# Fitting a minibinder to ribonuclease HII

How does a small protein grip a surface where charged side chains lie among hydrophobic ones, and where helices sit beside a strand? Charges and backbone groups give up water when they are covered, so they need new partners, while hydrophobic groups need a close fit. This is the problem posed by a site on ribonuclease HII from the Asgard group.

The target sequence, which may be one domain of the protein, is: MTGLHGTAGIDEAGRGPMIGPMVICGVLIDSAKLPELVEIGAKDSKTLSHSQRLKLKEKIMLVISKMEIRYVSAADIDRLRKRTTLNEIEVAEFVSIARALKPQEIYLDAADVKADRFGEKIGNLSGLASKGAKIVSEHKADSKYPIVSAASIIAKVERDRAISEYHKKYGDFGSGYPSDPKTVDFVTNLVRNNQKLPPIIRKSWESVRKILDEESAEQSTLD

The starting minibinder, of 64 residues, is: MGRIRADWGEDREAQDLWAAVYLELIREDRRARGELTEETDREDAAMLREVVDNPPIPTVTFER

Co-folded model of the target and the binder:
């Protein structure tokens, strides 16, 4: 009577980087097929190479009934963050996916928010709570629930693909993470050469602002 | 097998629902900080409309 069916999982990739999109993936499976994800090895996927994730994505696509992927660009992250937080961006995108998948049960990977509040917001805003859906929101849900691990694998594959496409356009800037020297050098050189930061860079990120501030101080000529 | 579809924001109703969710989340945050006014609400709504119109957030769907 509710129109809800199956088991869904949602996770994101690329929350932390200073370059590239945040990618959010949700997948839906007939609940009777959940053991097939275990057999595929989706639950134990955390240490996989990119190549291994691609092969797993292919197998996952054979058993799921629906998938929804959303790409939030660096530019959109910057614009939205003027009015809200990264955590609320994740809530909103999870809501959009949850509404599209219409599951009886949903498992959410709660990143940096209180897991219970995260799940409550999504359940309320998606309409799933009022329809009686089971909502599970946990930290590190991708290491615990095969359906969340499947969503995580796909999100990572899709982020890697987006980054690979950017490398073709902007050169090899590495992973996009602030811990990556290639990434830091790329942004630093743009700033030193007085070049506009391209739209793939999250200008609102503290790591990017630090580079901008440091180069501004170094350009002082008051000595 | 199934069908994969890329949707680059052509579903206006879905975009409107998306914007409404963000607006409600922004309102909650502003309300908690004592910063919600009719002016900020209109400004936030206008910003969200710009986000959905330039360019739309891409979505990829698959259904068996």
């Amino acid at each position: 009577m509710t129109g809800l069916h199956g088991t869904a999982g949602i996770d994101e990739a690329g929350r932390g980087p200073m370059i590239g999109p945040m990618v959010i993936c949700g997948v839906l499976i007939d609940s009777a097929k959940l053991p097939e994800l275990v057999e595929i090895g989706a639950k134990d996927s955390k240490t996989l190479s990119h190549s291994q994730r691609l092969k797993l994505k292919e197998k996952i696509m054979l058993v799921i009934s629906k998938m929804e992927i959303r790409y939030v660009s660096a530019a959109d992250i910057d614009r939205l963050r003027k009015r809200t937080t990264l955590n609320e961006i994740e809530v909103a995108e999870f809501v959009s996916i949850a509404r599209a998948l219409k599951p009886q049960e949903i498992y959410l990977d709660a990143a940096d928010v209180k897991a219970d509040r995260f799940g409550e917001k999504i359940g309320n805003l998606s309409g799933l709570a009022s329809k009686g859906a089971k909502i599970v929101s946990e930290h590190k849900a991708d290491s615990k629930y095969p359906i969340v691990s499947a969503a995580s694998i796909i999100a990572k594959v899709e982020r890697d693909r987006a980054i690979s496409e950017y490398h073709k356009k902007y050169g090899d800037f590495g992973s996009g993470y602030p811990s990556d020297p290639k990434t830091v050098d790329f942004v630093t050189n743009l700033v030193r050469n007085n070049q506009k930061l391209p739209p793939i860079i999250r200008k609102s990120w503290e790591s990017v602002r630090k580079i901008l501030d440091e180069e501004s101080a170094e350009q002082s000529t008051l000595d | 097998m199934g069908r994969i579809r890329a949707d680059w924001g052509e579903d206006r109703e879905a975009q409107d629902l998306w914007a409404a969710v963000y607006l409600e989340l922004i309102r909650e945050d502003r309300r908690a900080r004592g910063e919600l006014t009719e002016e900020t609400d209109r400004e936030d709504a206008a910003m969200l409309r710009e986000v959905v119109d330039n360019p739309p957030i891409p979505t990829v769907t698959f259904e068996r």

Every structure and outcome here is computed, a plausible estimate that no experiment has checked.

Each trial mutates the template, meaning the best design so far. Residues belong to the binder unless marked as the target's.

## D44E

What does a longer acid do in the second helix? D44E is predicted to destabilize the complex. D44 forms a salt bridge with target R83, whereas E44 finds no lasting partner, and I26 also loses contact with that arginine. Since the charge is unchanged, geometry is the likely cause. The template stays.

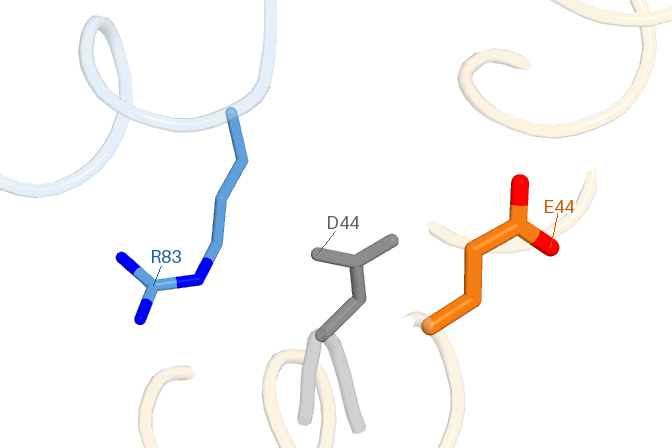
D44E beside target R83, with the old side chain in gray, the new one in orange and the target in blue. In every panel, a dashed line is a polar contact in that particular model; the text counts only contacts that most of the models share.

## M1G

Does the first residue need a side chain? M1G scores about level with the template and is not kept. M1 rests against target L62, while glycine makes no steady contact, and R64 leaves that leucine too. These contacts appear to contribute little.

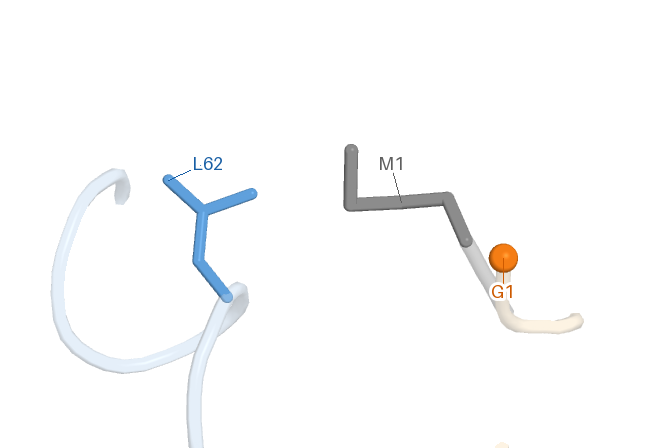
M1G beside target L62.

## R30Q and M47Q

What follows from putting a glutamine in each helix? The calculation disfavors R30Q with M47Q, and both are dropped. Q30 removes a positive charge close to target R83, which ought to help, but Q47 only grazes the arginine that M47 lies against. The lost packing may outweigh the relief, though the pair cannot be separated.

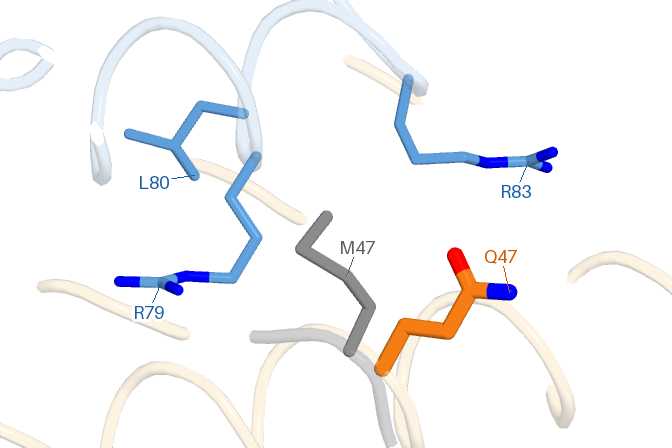
M47Q with target R79, L80 and R83.

## V21M and V60I

Is there anything to gain by enlarging two valines? V21M with V60I leaves the score about where it was, and the template stands. In the first helix, M21 meets target A92 and V95 just as valine does. In the second strand, I60 keeps its backbone hydrogen bond to target I69 and adds packing there. Meanwhile L25 and V51 lose contacts, perhaps offsetting the gain.

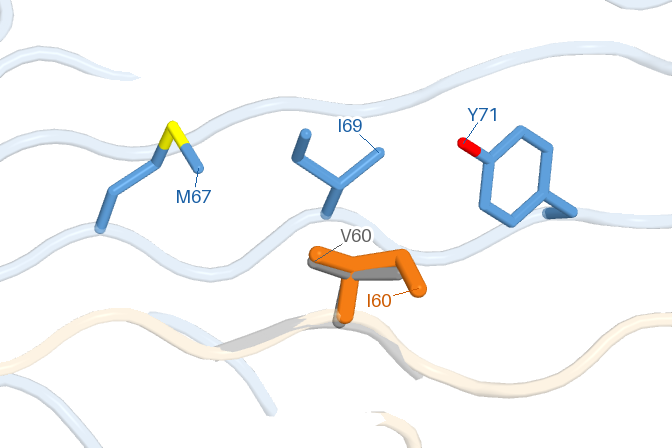
V60I with target M67, I69 and Y71.

## W18Y and D44S

How does a smaller ring in the first helix combine with a serine in the second? W18Y with D44S is neither favored nor disfavored, and is not adopted. Y18 preserves the hydrogen bond to target E93 and also touches target R70. S44 gives up the salt bridge to target R83, but E43 forms one instead, which may explain why D44 is dispensable here.

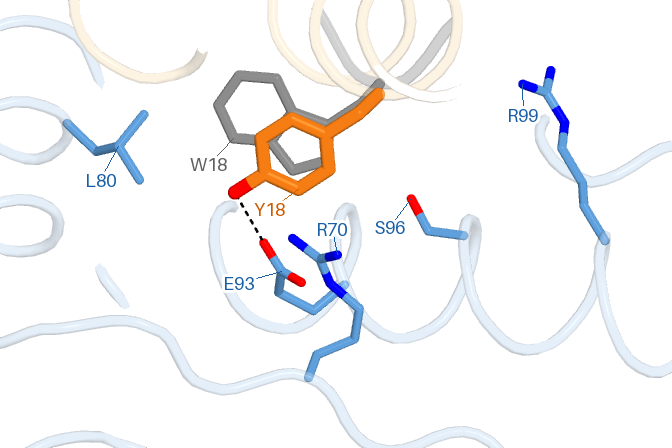
W18Y with target R70, L80, E93, S96 and R99.

## N54Y and T59M

What about more bulk in the second strand and the loop before it? N54Y with T59M makes no appreciable difference to the score, so neither is kept. N54 hardly reaches target R79, while Y54 makes a backbone hydrogen bond to it. M59 trades threonine's hydrogen bond with target R70 for packing. These changes may roughly cancel.

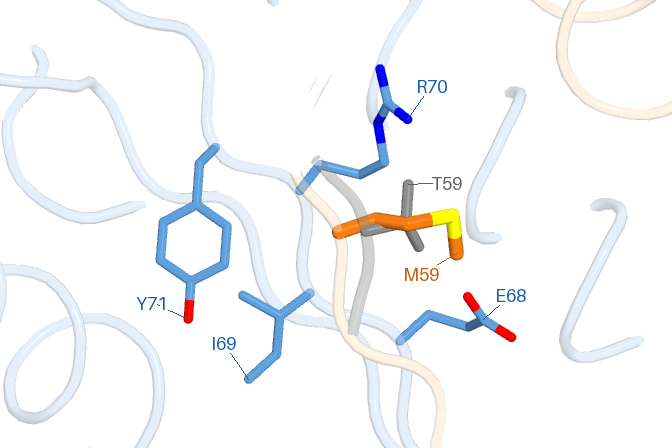
T59M with target E68, I69, R70 and Y71.

## E50Q and R64M

Do the charges at positions 50 and 64 matter? E50Q with R64M scores much like the template, which stays. Position 50, in the second helix, only brushes target R79 either way. The terminal R64 hydrogen-bonds to the backbone of target M61, L62 and I64. Methionine loses those bonds but retains the main-chain bond to target S65.

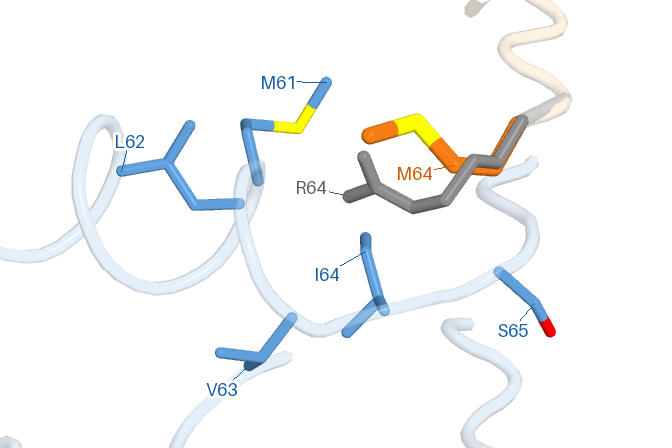
R64M with target residues M61 through S65.

## R64V

What if the chain ends in a short, branched residue? R64V has little predicted effect on stability and is set aside. Valine also keeps the backbone bond and packing with target S65. This single mutation suggests that arginine's additional hydrogen bonds are worth little, perhaps because water competes for them.

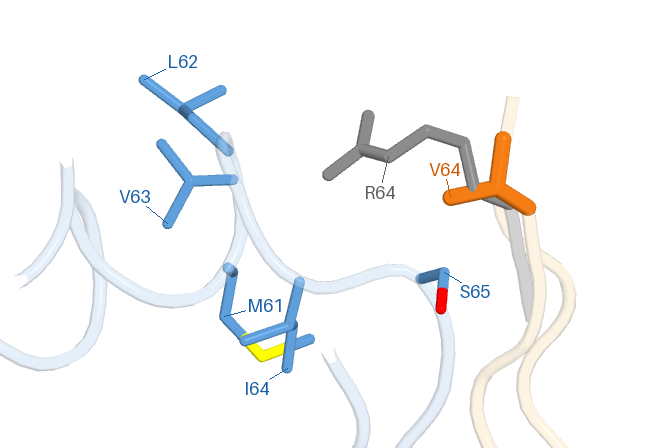
R64V with target residues M61 through S65.

## T59M and R64I

How do hydrophobic residues fare at both ends of the second strand? T59M with R64I roughly ties with the template and does not replace it. M59 again lies against target R70 without the hydrogen bond, and I64 holds the backbone bond to target S65. P58 loses its backbone bond and packing with target Y71, at no evident net cost.

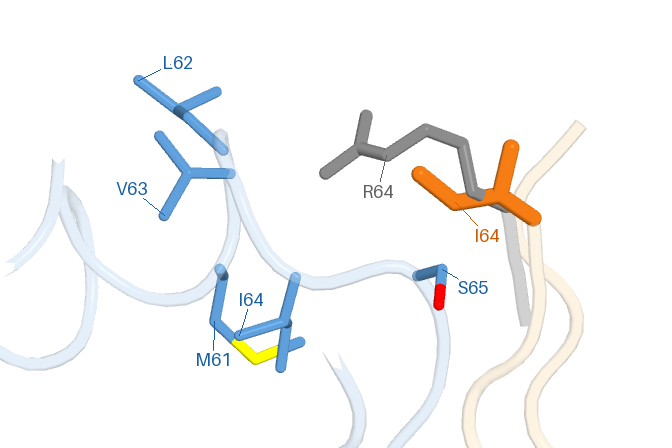
R64I with target residues M61 through S65.

## I26P

What does proline do within the first helix? I26P is inferior by the score and is discarded. I26 nestles against target R83 and T84, whereas P26 has no stable contact, and the salt bridge from D44 to target R83 disappears. Proline lacks the amide hydrogen that a helix uses, so distortion probably adds to the lost packing.

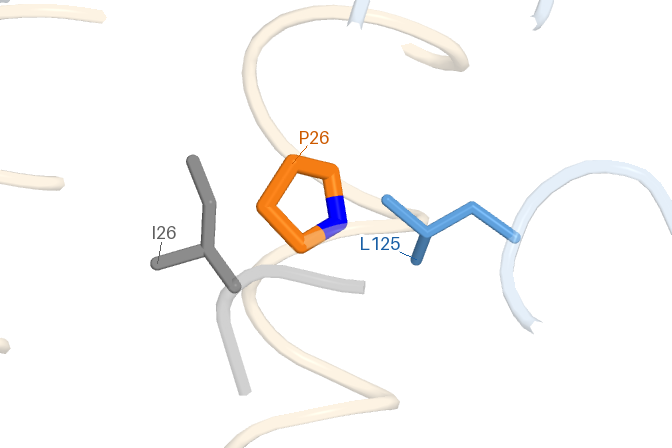
I26P with target L125, the old binder overlaid on the new pose.

## I26E and P58N

And if position 26 becomes an acid while a loop proline becomes asparagine? I26E with P58N scores far below the template, which stays. I26 normally meets target R83 and T84, and P58 meets target Y71, but the variant cannot be placed reliably on the target. There are thus no new contacts to explain the drop or assign it to either mutation.

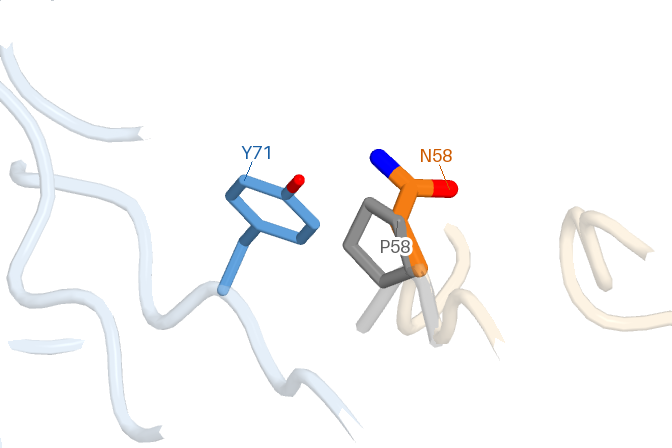
P58N beside target Y71.

## I26T and M47D

Can polar residues stand in for two hydrophobic ones in the helices? I26T with M47D is disfavored by the calculation and is not retained. D47 keeps methionine's contact with target R83 and adds a salt bridge, but T26 scarcely reaches target R83 and T84. Lost packing at position 26 is a plausible cause, consistent with the proline and glutamate variants.

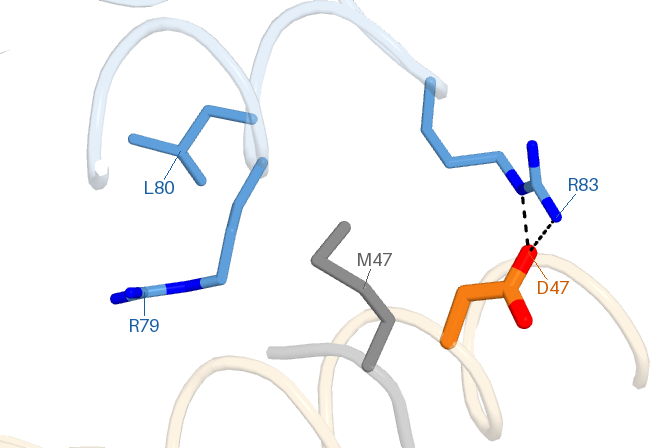
M47D with target R79, L80 and R83.

## E43F and R64P

What comes of an aromatic ring in the second helix and a terminal proline? E43F with R64P is predicted to destabilize the complex greatly, so the template stands. F43 lies against target R83, which E43 only skims. P64 still touches target S65 but lacks the backbone bond that methionine, valine and isoleucine all preserve. That loss may matter, as may the removal of an acid near target R83.

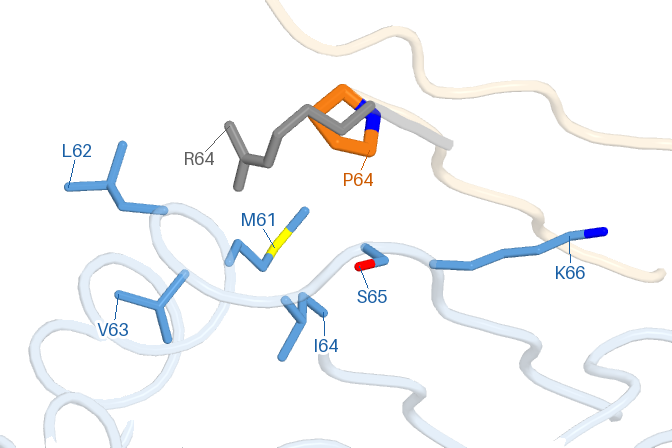
R64P with target residues M61 through K66.

## V51I

Does one more carbon in the second helix register? V51I scores above the template and takes its place. Valine contacts target R79, while isoleucine reaches target D76, R79 and L80. It probably fills the space against this target helix more completely. Elsewhere, W8 and T59 gain packing with target R70.

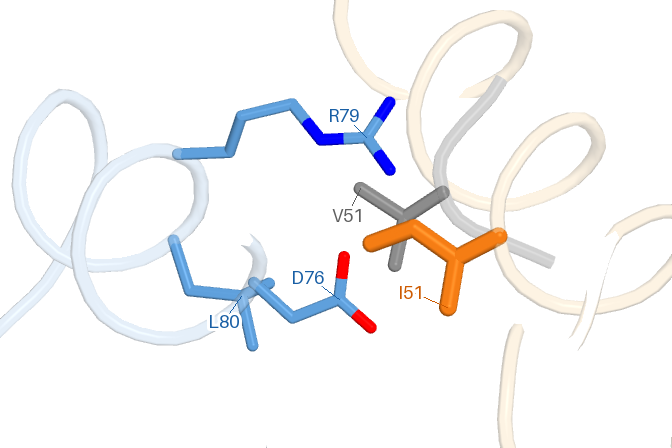
V51I with target D76, R79 and L80.

## M47W and F62Q

What happens when the second helix gains an aromatic residue and the second strand loses one? M47W with F62Q comes out about even by the score and is not kept. W47 adds target R79 to methionine's contacts with target L80 and R83. Q62 loses phenylalanine's packing with target M61, I64, K66 and M67, along with the backbone bond to target M67. The binder shifts its pose, so the tie does not show that F62 is unimportant.

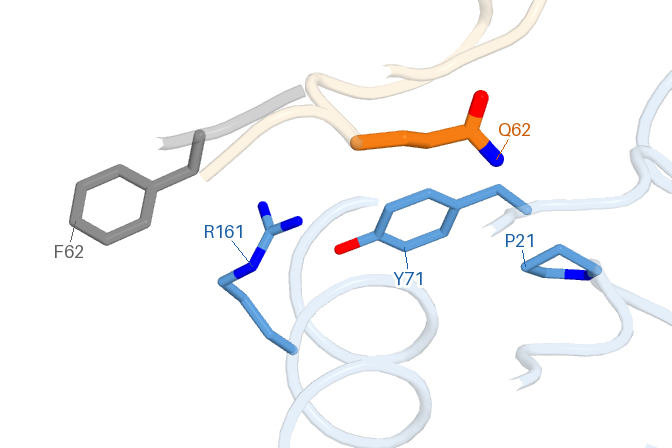
F62Q with target P21, Y71 and R161, the old binder overlaid on the new pose.

## W8Y and I57E

How does the design respond to two more polar loop residues? The calculation favors W8Y with I57E, and both join V51I in the template. W8 touches target R70, whereas Y8 has no steady partner. E57 keeps isoleucine's contact with target Y71 but not with target P21. I4 and D29 gain packing, although D29 also nears the like charge of target E88. The contacts do not clearly explain the improvement.

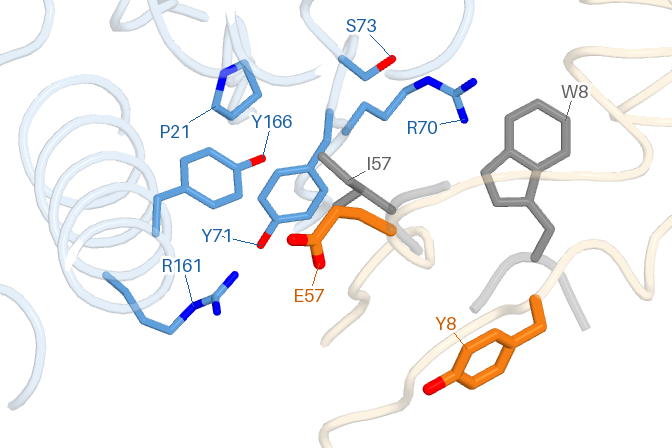
I57E and W8Y with target P21, R70, Y71, S73, R161 and Y166.

## Y22F and R33H

What is the effect of taking a hydroxyl and an arginine from the first helix? Y22F with R33H leaves predicted stability essentially unchanged, and the template stays. F22 loses the hydrogen bond to target E93 but still sits against target L80, I89 and A92. H33 gives up a marginal contact with target R83. The tyrosine hydroxyl seems dispensable.

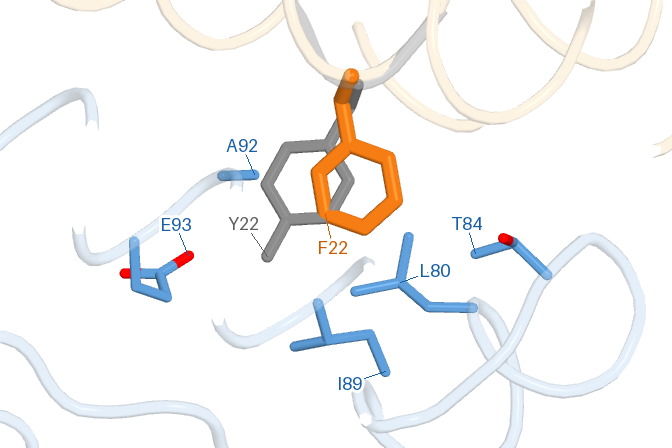
Y22F with target L80, T84, I89, A92 and E93.

## Y22L and D29R

What if that ring becomes leucine and a charge further along the helix is reversed? Y22L with D29R is superior by the score, and both are carried forward. L22 packs with target E88 and A92, giving up tyrosine's contacts with target L80, I89 and E93. D29 hydrogen-bonds to target T84 but sits near the negative target E88. R29 instead forms a salt bridge with that glutamate, touches target T85 and bonds to the backbone of target R83, while E43 gains a salt bridge to the same arginine. Turning repulsion into attraction is a likely explanation, though neither mutation is tested alone.

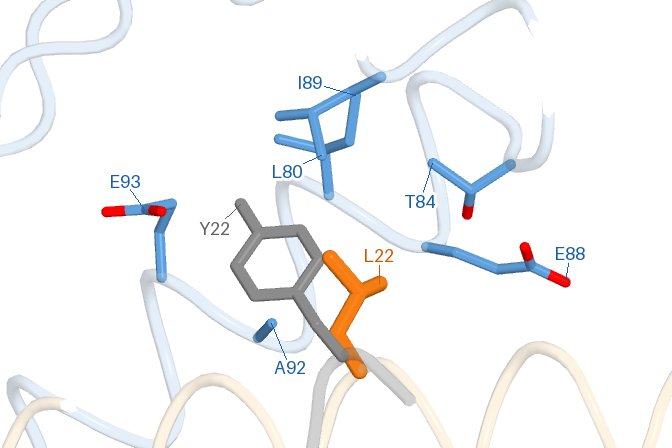
Y22L with target L80, T84, E88, I89, A92 and E93.

## The resulting design

The best design carries W8Y, Y22L, D29R, V51I and I57E. It scores far above the start, and its interface is predicted with confidence.

Its sequence is: MGRIRADYGEDREAQDLWAAVLLELIRERRRARGELTEETDREDAAMLREIVDNPPEPTVTFER

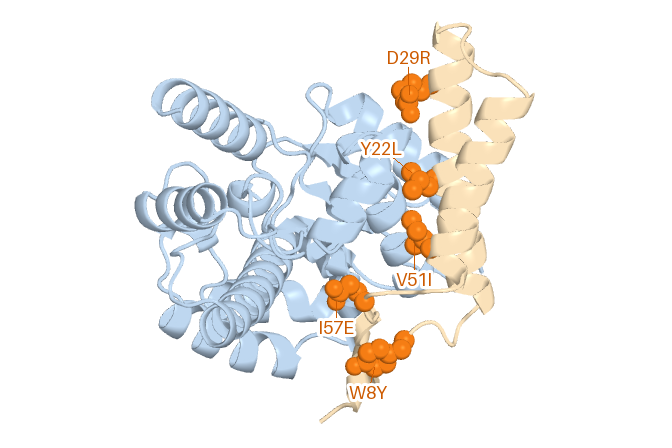
The whole final complex, with the target in pale blue, the binder in pale orange and side chains that differ from the start as orange spheres.

## What does this target want from a binder?

Along the first helix, the predictions favor a hydrophobic face. W18, V21, L22 and L25 cover the region around target A92, and I26 rests on target T84. In the second helix, they favor isoleucine over valine at position 51, with a large nonpolar residue at 47, both against target R79 and L80.

Around this packing, the favored design matches charges, with R29 opposite target E88, and E43 and D44 opposite target R83. The second strand and terminus pair with the target's backbone through V60, F62 and R64, and several side chains serve about equally at position 64. Y8 and E57 are favored together, for unclear reasons.

The predictions argue against proline at position 26 and glutamate at 44. On the less certain evidence of paired mutations, they also discourage polar residues at 26 or 47, and a terminal proline combined with phenylalanine at 43.